Engineer: The target is a DUF3108 domain-containing protein from Caulobacteraceae.

Target sequence: MLSLIIALLATVAPPEGEKTWQGKLCAHDPGRNILVGADTYYSYGAAKVWAIRSDKLILVDQARLKGARDKTFYVNNEPVTLNGKTFVKYGLPRVLTAAELNPRPFGARDGVPFYLAKEDLGAEVAYLLTQPVGCEFQPYVVKR

Starting minibinder: QSKLSKDEQDLLIQLFDFFKKQQAAKGQPSKEDIDEFKKAIINKAKPQLSPKELEEFIKKLDQ

Analyst: Every structure and every effect on binding discussed here comes from computation, not experiment.

Engineer: What does changing the binder's aspartate 17 to asparagine do?

Analyst: Asp17 hydrogen-bonds to target Gln131 and sits near target Glu136. The predicted effect is positive, making this mutant the current lead. Asparagine keeps the bond and probably helps by removing the repulsion between two acids.

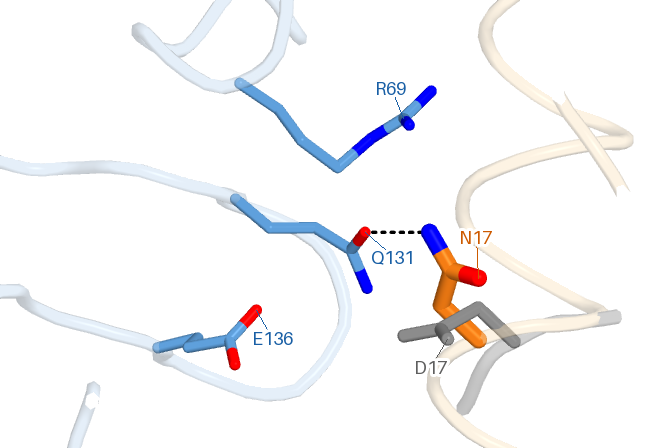
Aspartate 17 to asparagine near target Gln131 and Glu136, with the old side chain gray, the new one orange and target residues blue. Here and below, any dashes link polar atoms that lie close in one sampled model; some don't hold up in repeat predictions, and the text doesn't count them.

Engineer: How about aspartate 7 to leucine, glutamate 8 to tyrosine and phenylalanine 18 to threonine?

Analyst: Along the binder's first helix, Asp7 touches target Gln62 and Ala63, Glu8 touches target Ala47, and Phe18 covers target Trp21, Gly23, Tyr42, Val133 and Gly134. The predicted effect is strongly negative. No reliable binding arrangement emerges, so contacts cannot explain why.

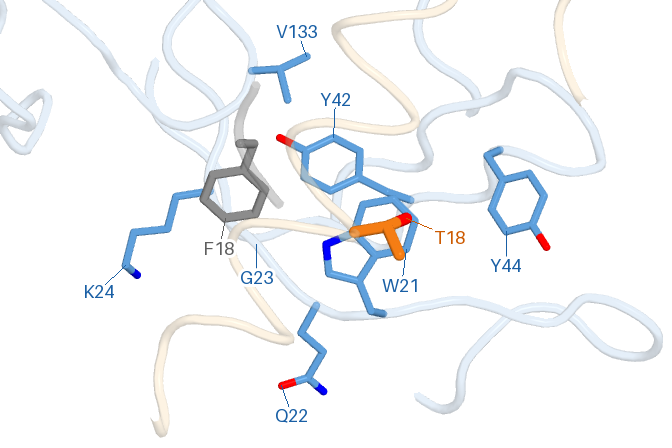
Phenylalanine 18 to threonine, overlaid on the earlier pose beside target Trp21, Tyr42 and Val133.

Engineer: And leucine 12 to aspartate, lysine 21 to methionine and phenylalanine 37 to histidine?

Analyst: Leu12 meets target Tyr44 and Ala47, Lys21 forms a salt bridge with target Glu136, and Phe37 rests against target Trp21 and Tyr44. The prediction is sharply negative, and the binder's placement is uncertain. Losing both hydrophobic surface and a charge pair may be responsible.

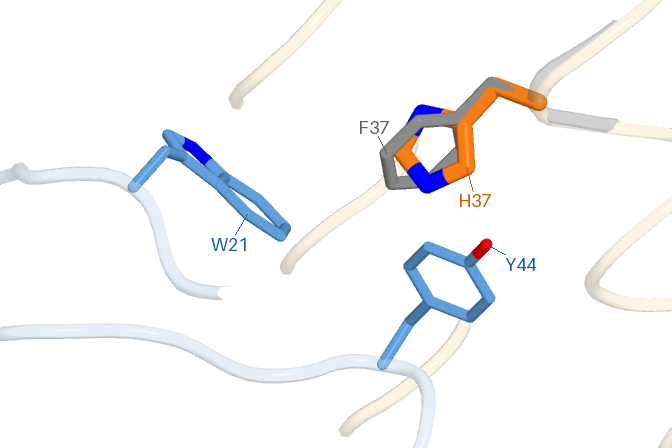
Phenylalanine 37 to histidine, overlaid on the earlier pose beside target Trp21 and Tyr44.

Engineer: What about phenylalanine 18 to valine alone?

Analyst: That removes the ring spanning the target's Trp21, Tyr42 and Val133 patch. The predicted effect is positive, and this becomes the current lead. Val18 touches only target Tyr42 and Val133, but binder Leu11 gains target Leu65, and binder Gln22 bonds to the backbone of target Gln22. A smaller side chain may let the helix settle better.

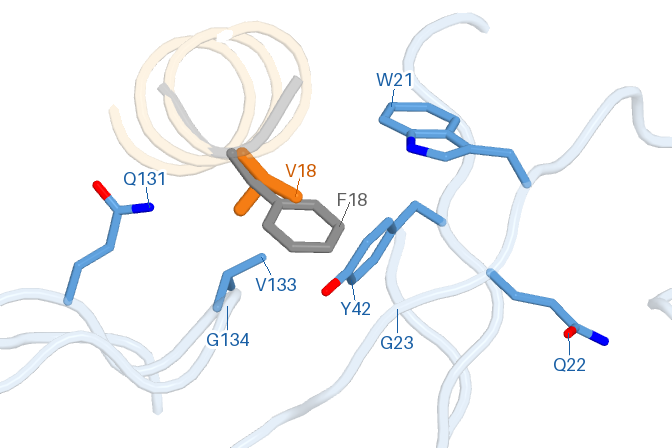
Phenylalanine 18 to valine, with target Trp21, Tyr42 and Val133.

Engineer: In the binder's second helix, lysine 44 to tyrosine?

Analyst: Lys44 touches target Tyr44 and hydrogen-bonds to the backbone of target Gly45. Here the predicted effect is negative. The new ring lies against target Gly45 and Ala46 without that bond, while binder Leu12 and Ile41 lose target Tyr44. Those losses plausibly outweigh the gains in this setting.

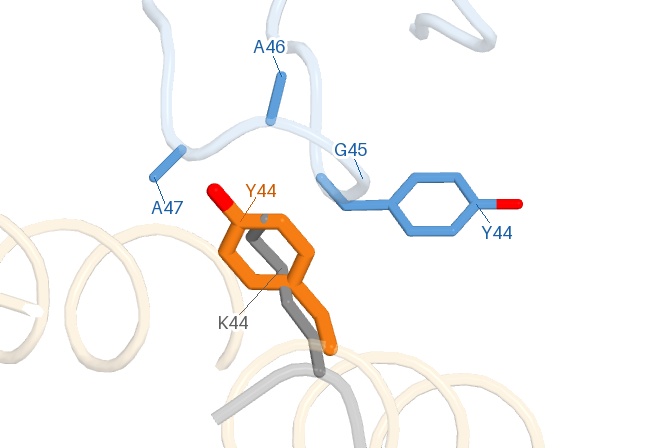
Binder lysine 44 to tyrosine, with target Tyr44, Gly45 and Ala46.

Engineer: Aspartate 10 to glutamate, leucine 11 to valine and phenylalanine 57 to leucine?

Analyst: Asp10 pairs with target Arg69, close to target Asp70. Leu11 contacts target Ala47, Lys48, Val49, Gln62 and Leu65, while Phe57, in the third helix, has no stable target contact. The predicted effect is positive, so all three join the current lead. Glu10 keeps the same charged neighbors, and Val11 retains target Ala47, Gln62 and Leu65. Binder Phe19 regains target Trp21, but several contacts with target Tyr44 disappear, leaving no clear explanation.

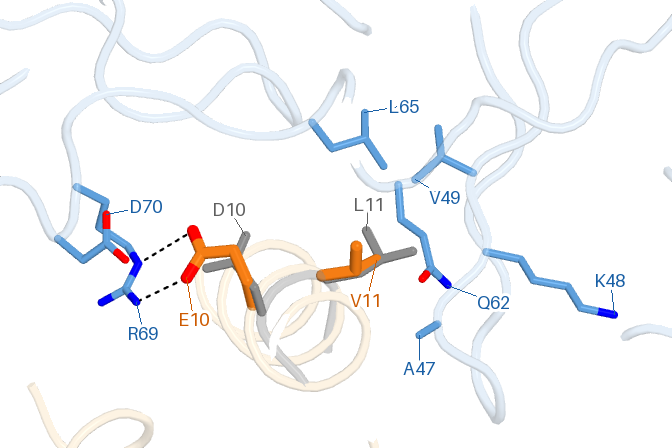
Leucine 11 to valine and aspartate 10 to glutamate, with target Ala47, Gln62, Leu65 and Arg69.

Engineer: What of glutamate 32 to lysine, phenylalanine 37 to methionine and lysine 44 to tyrosine?

Analyst: Glu32 has no consistent target partner, Phe37 meets target Trp21 and Tyr44, and Lys44 now only grazes target Gly45 and Ala46. The prediction comes out positive, and this mutant becomes the current lead. Met37 keeps both aromatic partners and adds a backbone hydrogen bond to target Tyr44, which binder Ala40 also touches again. Binder Tyr44 rests on target Gly45 and Ala46. Replacing the lysine may cost less now that its hydrogen bond is already gone, though no single mutation can take the credit.

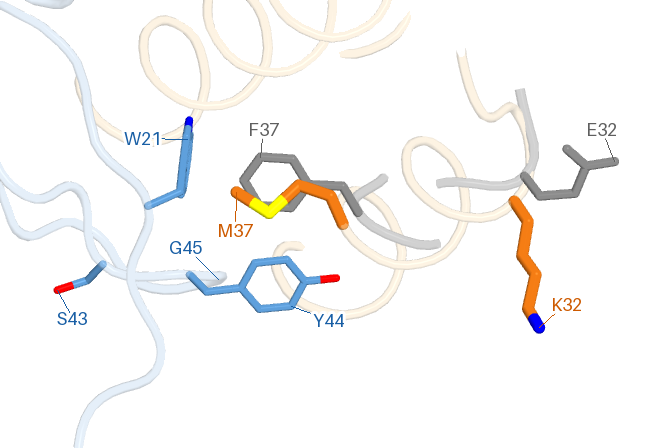
Phenylalanine 37 to methionine and glutamate 32 to lysine, with target Trp21 and Tyr44.

Engineer: Glutamate 8 to aspartate, glutamine 22 to asparagine and proline 47 to glutamate?

Analyst: Glu8 touches target Ala47 and Gln62. Binder Gln22 hydrogen-bonds to target Trp21 and the backbone of target Gln22, while Pro47, in a loop, makes no lasting contact. The predicted effect is strongly negative. Asp8 bonds to target Gln62, but Asn22 loses both partners, suggesting it is too short.

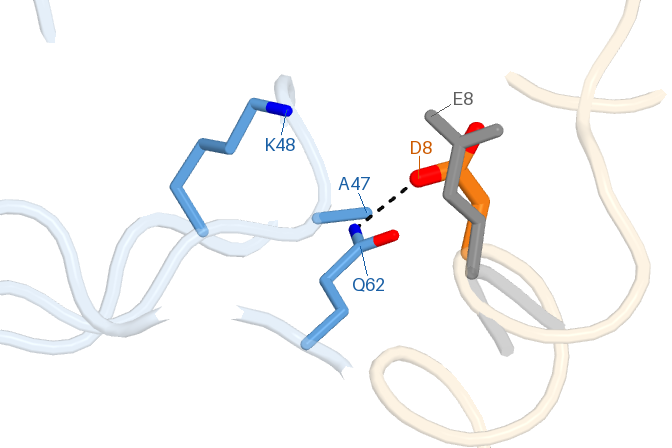
Glutamate 8 to aspartate, with target Ala47, Lys48 and Gln62.

Engineer: How do aspartate 7 to glutamate, glutamate 36 to arginine and alanine 40 to glycine fare?

Analyst: Asp7 touches target Gln62 and pairs with target Lys66. Ala40 sits against target Tyr44, which Glu36 only brushes. Their predicted effect is negative. Glu7 keeps the salt bridge, but target Tyr44 loses both the position 40 contact and the bond from binder Met37. Glycine may also loosen the helix.

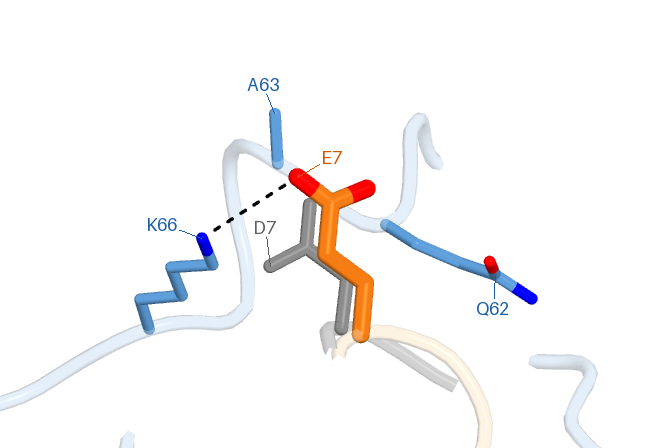
Aspartate 7 to glutamate, with target Gln62, Ala63 and Lys66.

Engineer: Glutamine 14 to lysine, asparagine 17 to histidine and glutamate 36 to aspartate?

Analyst: Gln14 hydrogen-bonds to the backbones of target Leu65 and Val133, Asn17 bonds to target Gln131, and Glu36 skims target Tyr44. The prediction is heavily negative, with no dependable model of the complex. Disrupting those hydrogen bonds is a plausible cause.

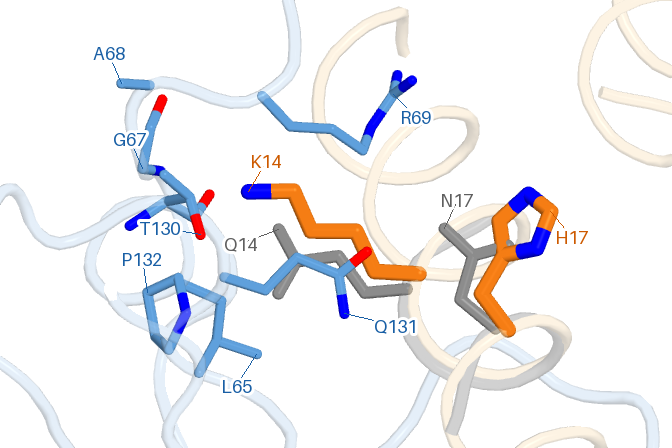
Glutamine 14 to lysine and asparagine 17 to histidine, overlaid on the earlier pose beside target Leu65, Arg69 and Gln131.

Engineer: And leucine 15 to phenylalanine, asparagine 17 to tyrosine and alanine 40 to glutamate?

Analyst: Leu15 nestles against target Trp21 and Tyr42, Asn17 bonds to target Gln131, and Ala40 meets target Tyr44. A large negative effect is predicted. Phe15 reaches more residues but leaves target Trp21, Tyr17 bonds to target Glu136, and Glu40 bonds to target Tyr44. These new contacts don't explain the drop, though the added bulk may disturb the fit.

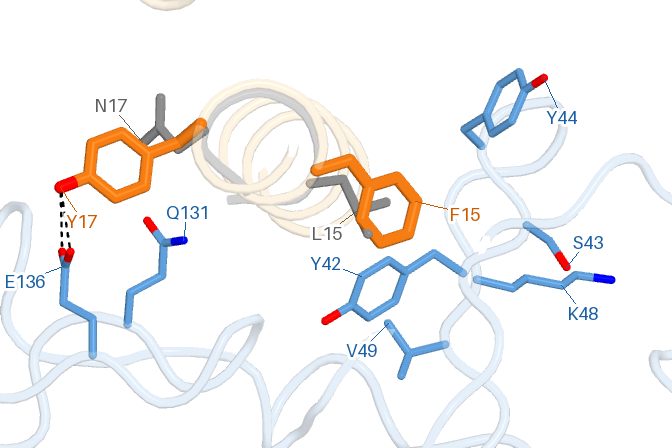
Leucine 15 to phenylalanine and asparagine 17 to tyrosine, with target Tyr42, Tyr44, Gln131 and Glu136.

Engineer: Suppose glutamate 8 to aspartate and glutamine 22 to asparagine come with proline 51 to aspartate?

Analyst: Glu8 meets target Ala47 and Gln62, binder Gln22 bonds to target Trp21 and Gln22, and Pro51 has no regular target contact. The predicted effect is again strongly negative. Asp8 bonds to target Gln62, and Asn22 hardly reaches target Trp21. The repeat implicates the two shortened side chains without separating them.

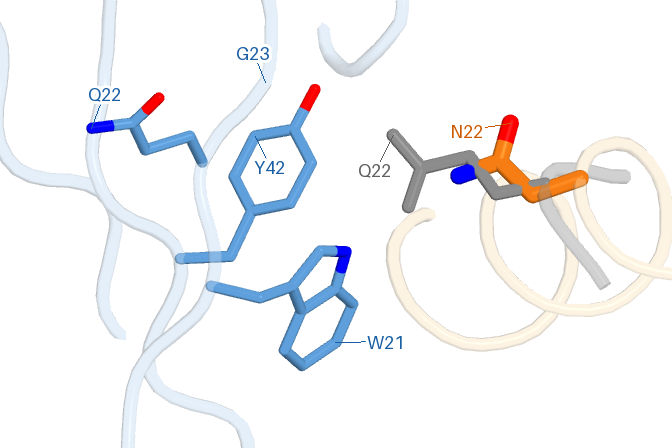
Binder glutamine 22 to asparagine, with target Trp21 and Gln22.

Engineer: Glutamate 8 to arginine, leucine 15 to isoleucine and methionine 37 to lysine?

Analyst: Glu8 lies against target Ala47 and Gln62. Leu15 and Met37 share target Trp21 and touch target Tyr42 and Tyr44, respectively. This mutant's predicted effect is very negative. Arg8 bonds to the backbone of target Ala46 and Ile15 keeps its aromatic partners, but Lys37 loses target Trp21 and the backbone bond. A charge may suit that aromatic patch poorly.

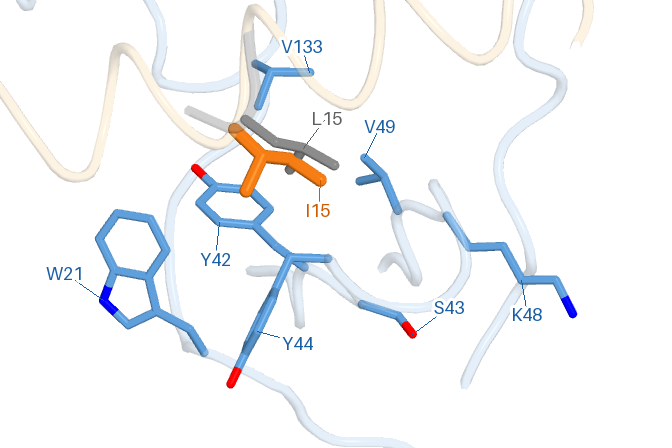
Leucine 15 to isoleucine, with target Trp21, Tyr42 and Tyr44.

Engineer: What does glutamine 14 to histidine do by itself?

Analyst: Gln14 bridges the backbones of target Leu65 and Val133. The predicted effect is strongly negative. His14 keeps the bond to target Val133 but loses the one to Leu65, and it bonds to target Gln131 while binder Asn17 stops doing so. Glutamine's flexible amide probably spans the two backbone sites in a way the ring cannot.

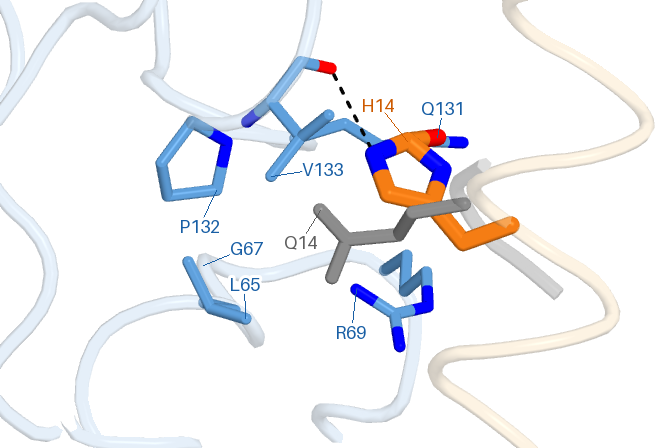
Glutamine 14 to histidine, with target Leu65, Gln131 and Val133.

Engineer: Leucine 12 to phenylalanine, leucine 15 to tyrosine and valine 18 to alanine?

Analyst: Leu12 covers target Ala46 and Ala47, Leu15 meets target Trp21 and Tyr42, and Val18 touches target Tyr42 and Val133. The prediction is steeply negative. Phe12 adds target Gly45, Tyr15 bonds to target Trp21, Tyr42 and Ser43, and Ala18 keeps only target Val133. Binder Met37 loses its backbone bond, perhaps because the larger rings shift the fit.

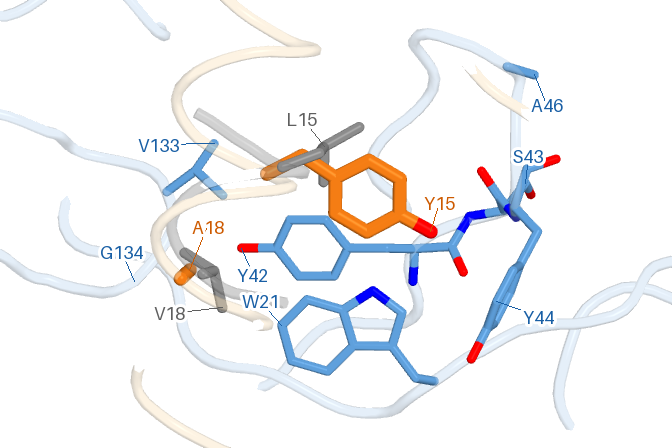
Leucine 15 to tyrosine and valine 18 to alanine, with target Trp21, Tyr42, Ser43 and Val133.

Engineer: And the binder's tyrosine 44 to tryptophan?

Analyst: That tyrosine lies on target Gly45 and Ala46. The predicted effect is roughly neutral, so the current lead keeps tyrosine. Tryptophan also reaches target Ala47, but either ring seems to cover this loop adequately.

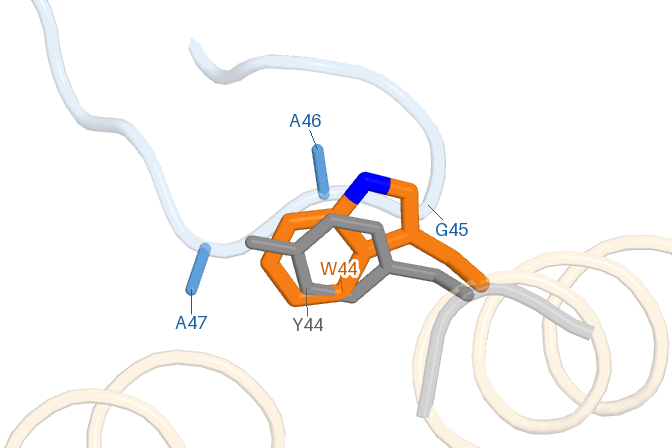
Binder tyrosine 44 to tryptophan, with target Gly45, Ala46 and Ala47.

Engineer: Valine 11 to phenylalanine, isoleucine 41 to lysine and tyrosine 44 to arginine?

Analyst: Val11 fits among target Ala47, Gln62 and Leu65. Ile41 grazes target Gly45, and binder Tyr44 covers target Gly45 and Ala46. The predicted effect is severely negative, and the binder cannot be placed reliably. Crowding at position 11 is one possible cause.

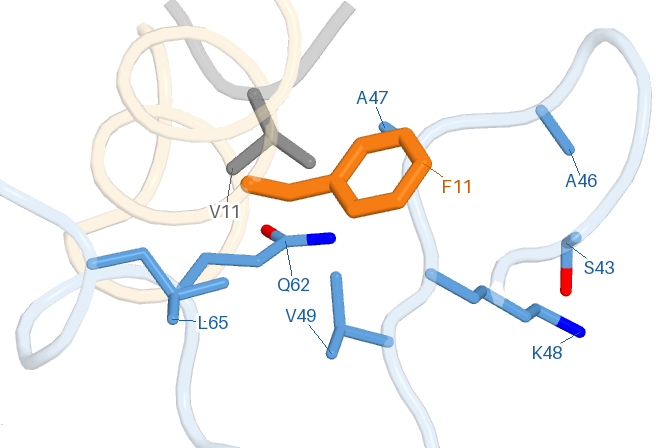
Valine 11 to phenylalanine, overlaid on the earlier pose beside target Ala47, Gln62 and Leu65.

Engineer: How about asparagine 17 to glutamine, phenylalanine 19 to serine and glutamate 36 to arginine?

Analyst: Asn17 bonds to target Gln131, Phe19 leans on target Trp21, and Glu36 brushes target Tyr44. A strongly negative effect is predicted, without a trustworthy pose. Losing the ring beside target Trp21 may contribute.

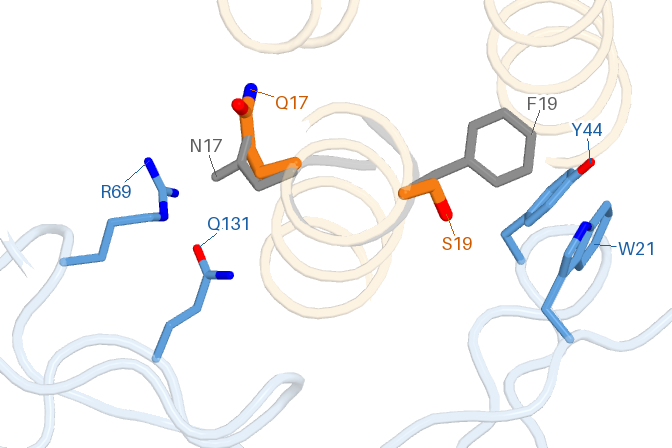
Phenylalanine 19 to serine and asparagine 17 to glutamine, with target Trp21, Tyr44 and Gln131.

Engineer: Aspartate 7 to histidine?

Analyst: Asp7 touches target Gln62 and forms a salt bridge with target Lys66. The predicted effect is strongly negative. His7 still touches that lysine, but the charge pairing is gone, which likely explains the loss.

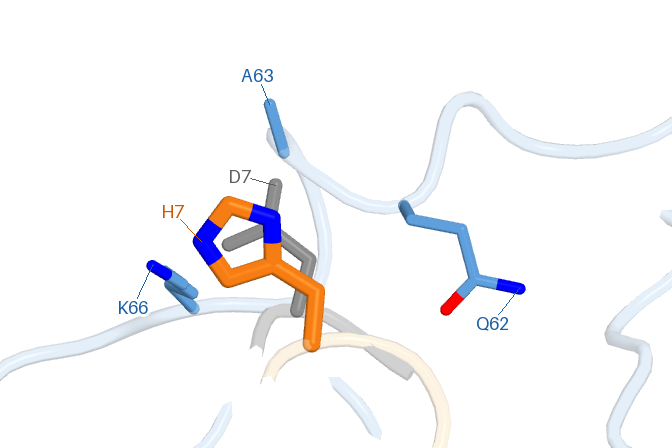
Aspartate 7 to histidine, with target Gln62, Ala63 and Lys66.

Engineer: Which design comes out best overall?

Analyst: The current lead, carrying Glu10, Val11, Asn17, Val18, Lys32, Met37, Tyr44 and Leu57. Relative to the start, their combined predicted effect is strongly positive.

Final sequence: QSKLSKDEQEVLIQLFNVFKKQQAAKGQPSKKDIDEMKKAIINYAKPQLSPKELEELIKKLDQ

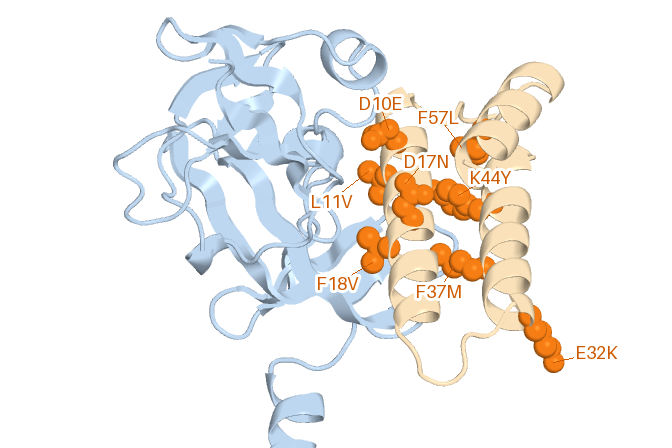
The whole final complex, with the target pale blue, the binder pale orange and side chains that differ from the start as orange spheres.

Engineer: So what does this target want from a binder?

Analyst: The predictions favor a first helix that combines compact hydrophobic residues with well-placed polar ones. Single mutations give the clearest evidence: aspartate at 7 for target Lys66, glutamine at 14 for the backbones of target Leu65 and Val133, neutral asparagine at 17 near target Gln131 and Glu136, and valine rather than phenylalanine at 18.

Combined mutations suggest, less firmly, valine at 11, leucines at 12 and 15, and the full reach of Glu8 and Gln22. They also favor nonpolar Phe19, Met37 and Ala40 around the target's Trp21 and Tyr44. In the model, binder Glu10 and Lys21 pair with target Arg69 and Glu136, and either tyrosine or tryptophan serves at binder position 44.

The predictions argue against losing the acid at 7 or the amide at 14 and, more tentatively, against large rings at 11 or 15 and charges at 12, 37 or 40. Extra contacts alone do not ensure better predicted binding.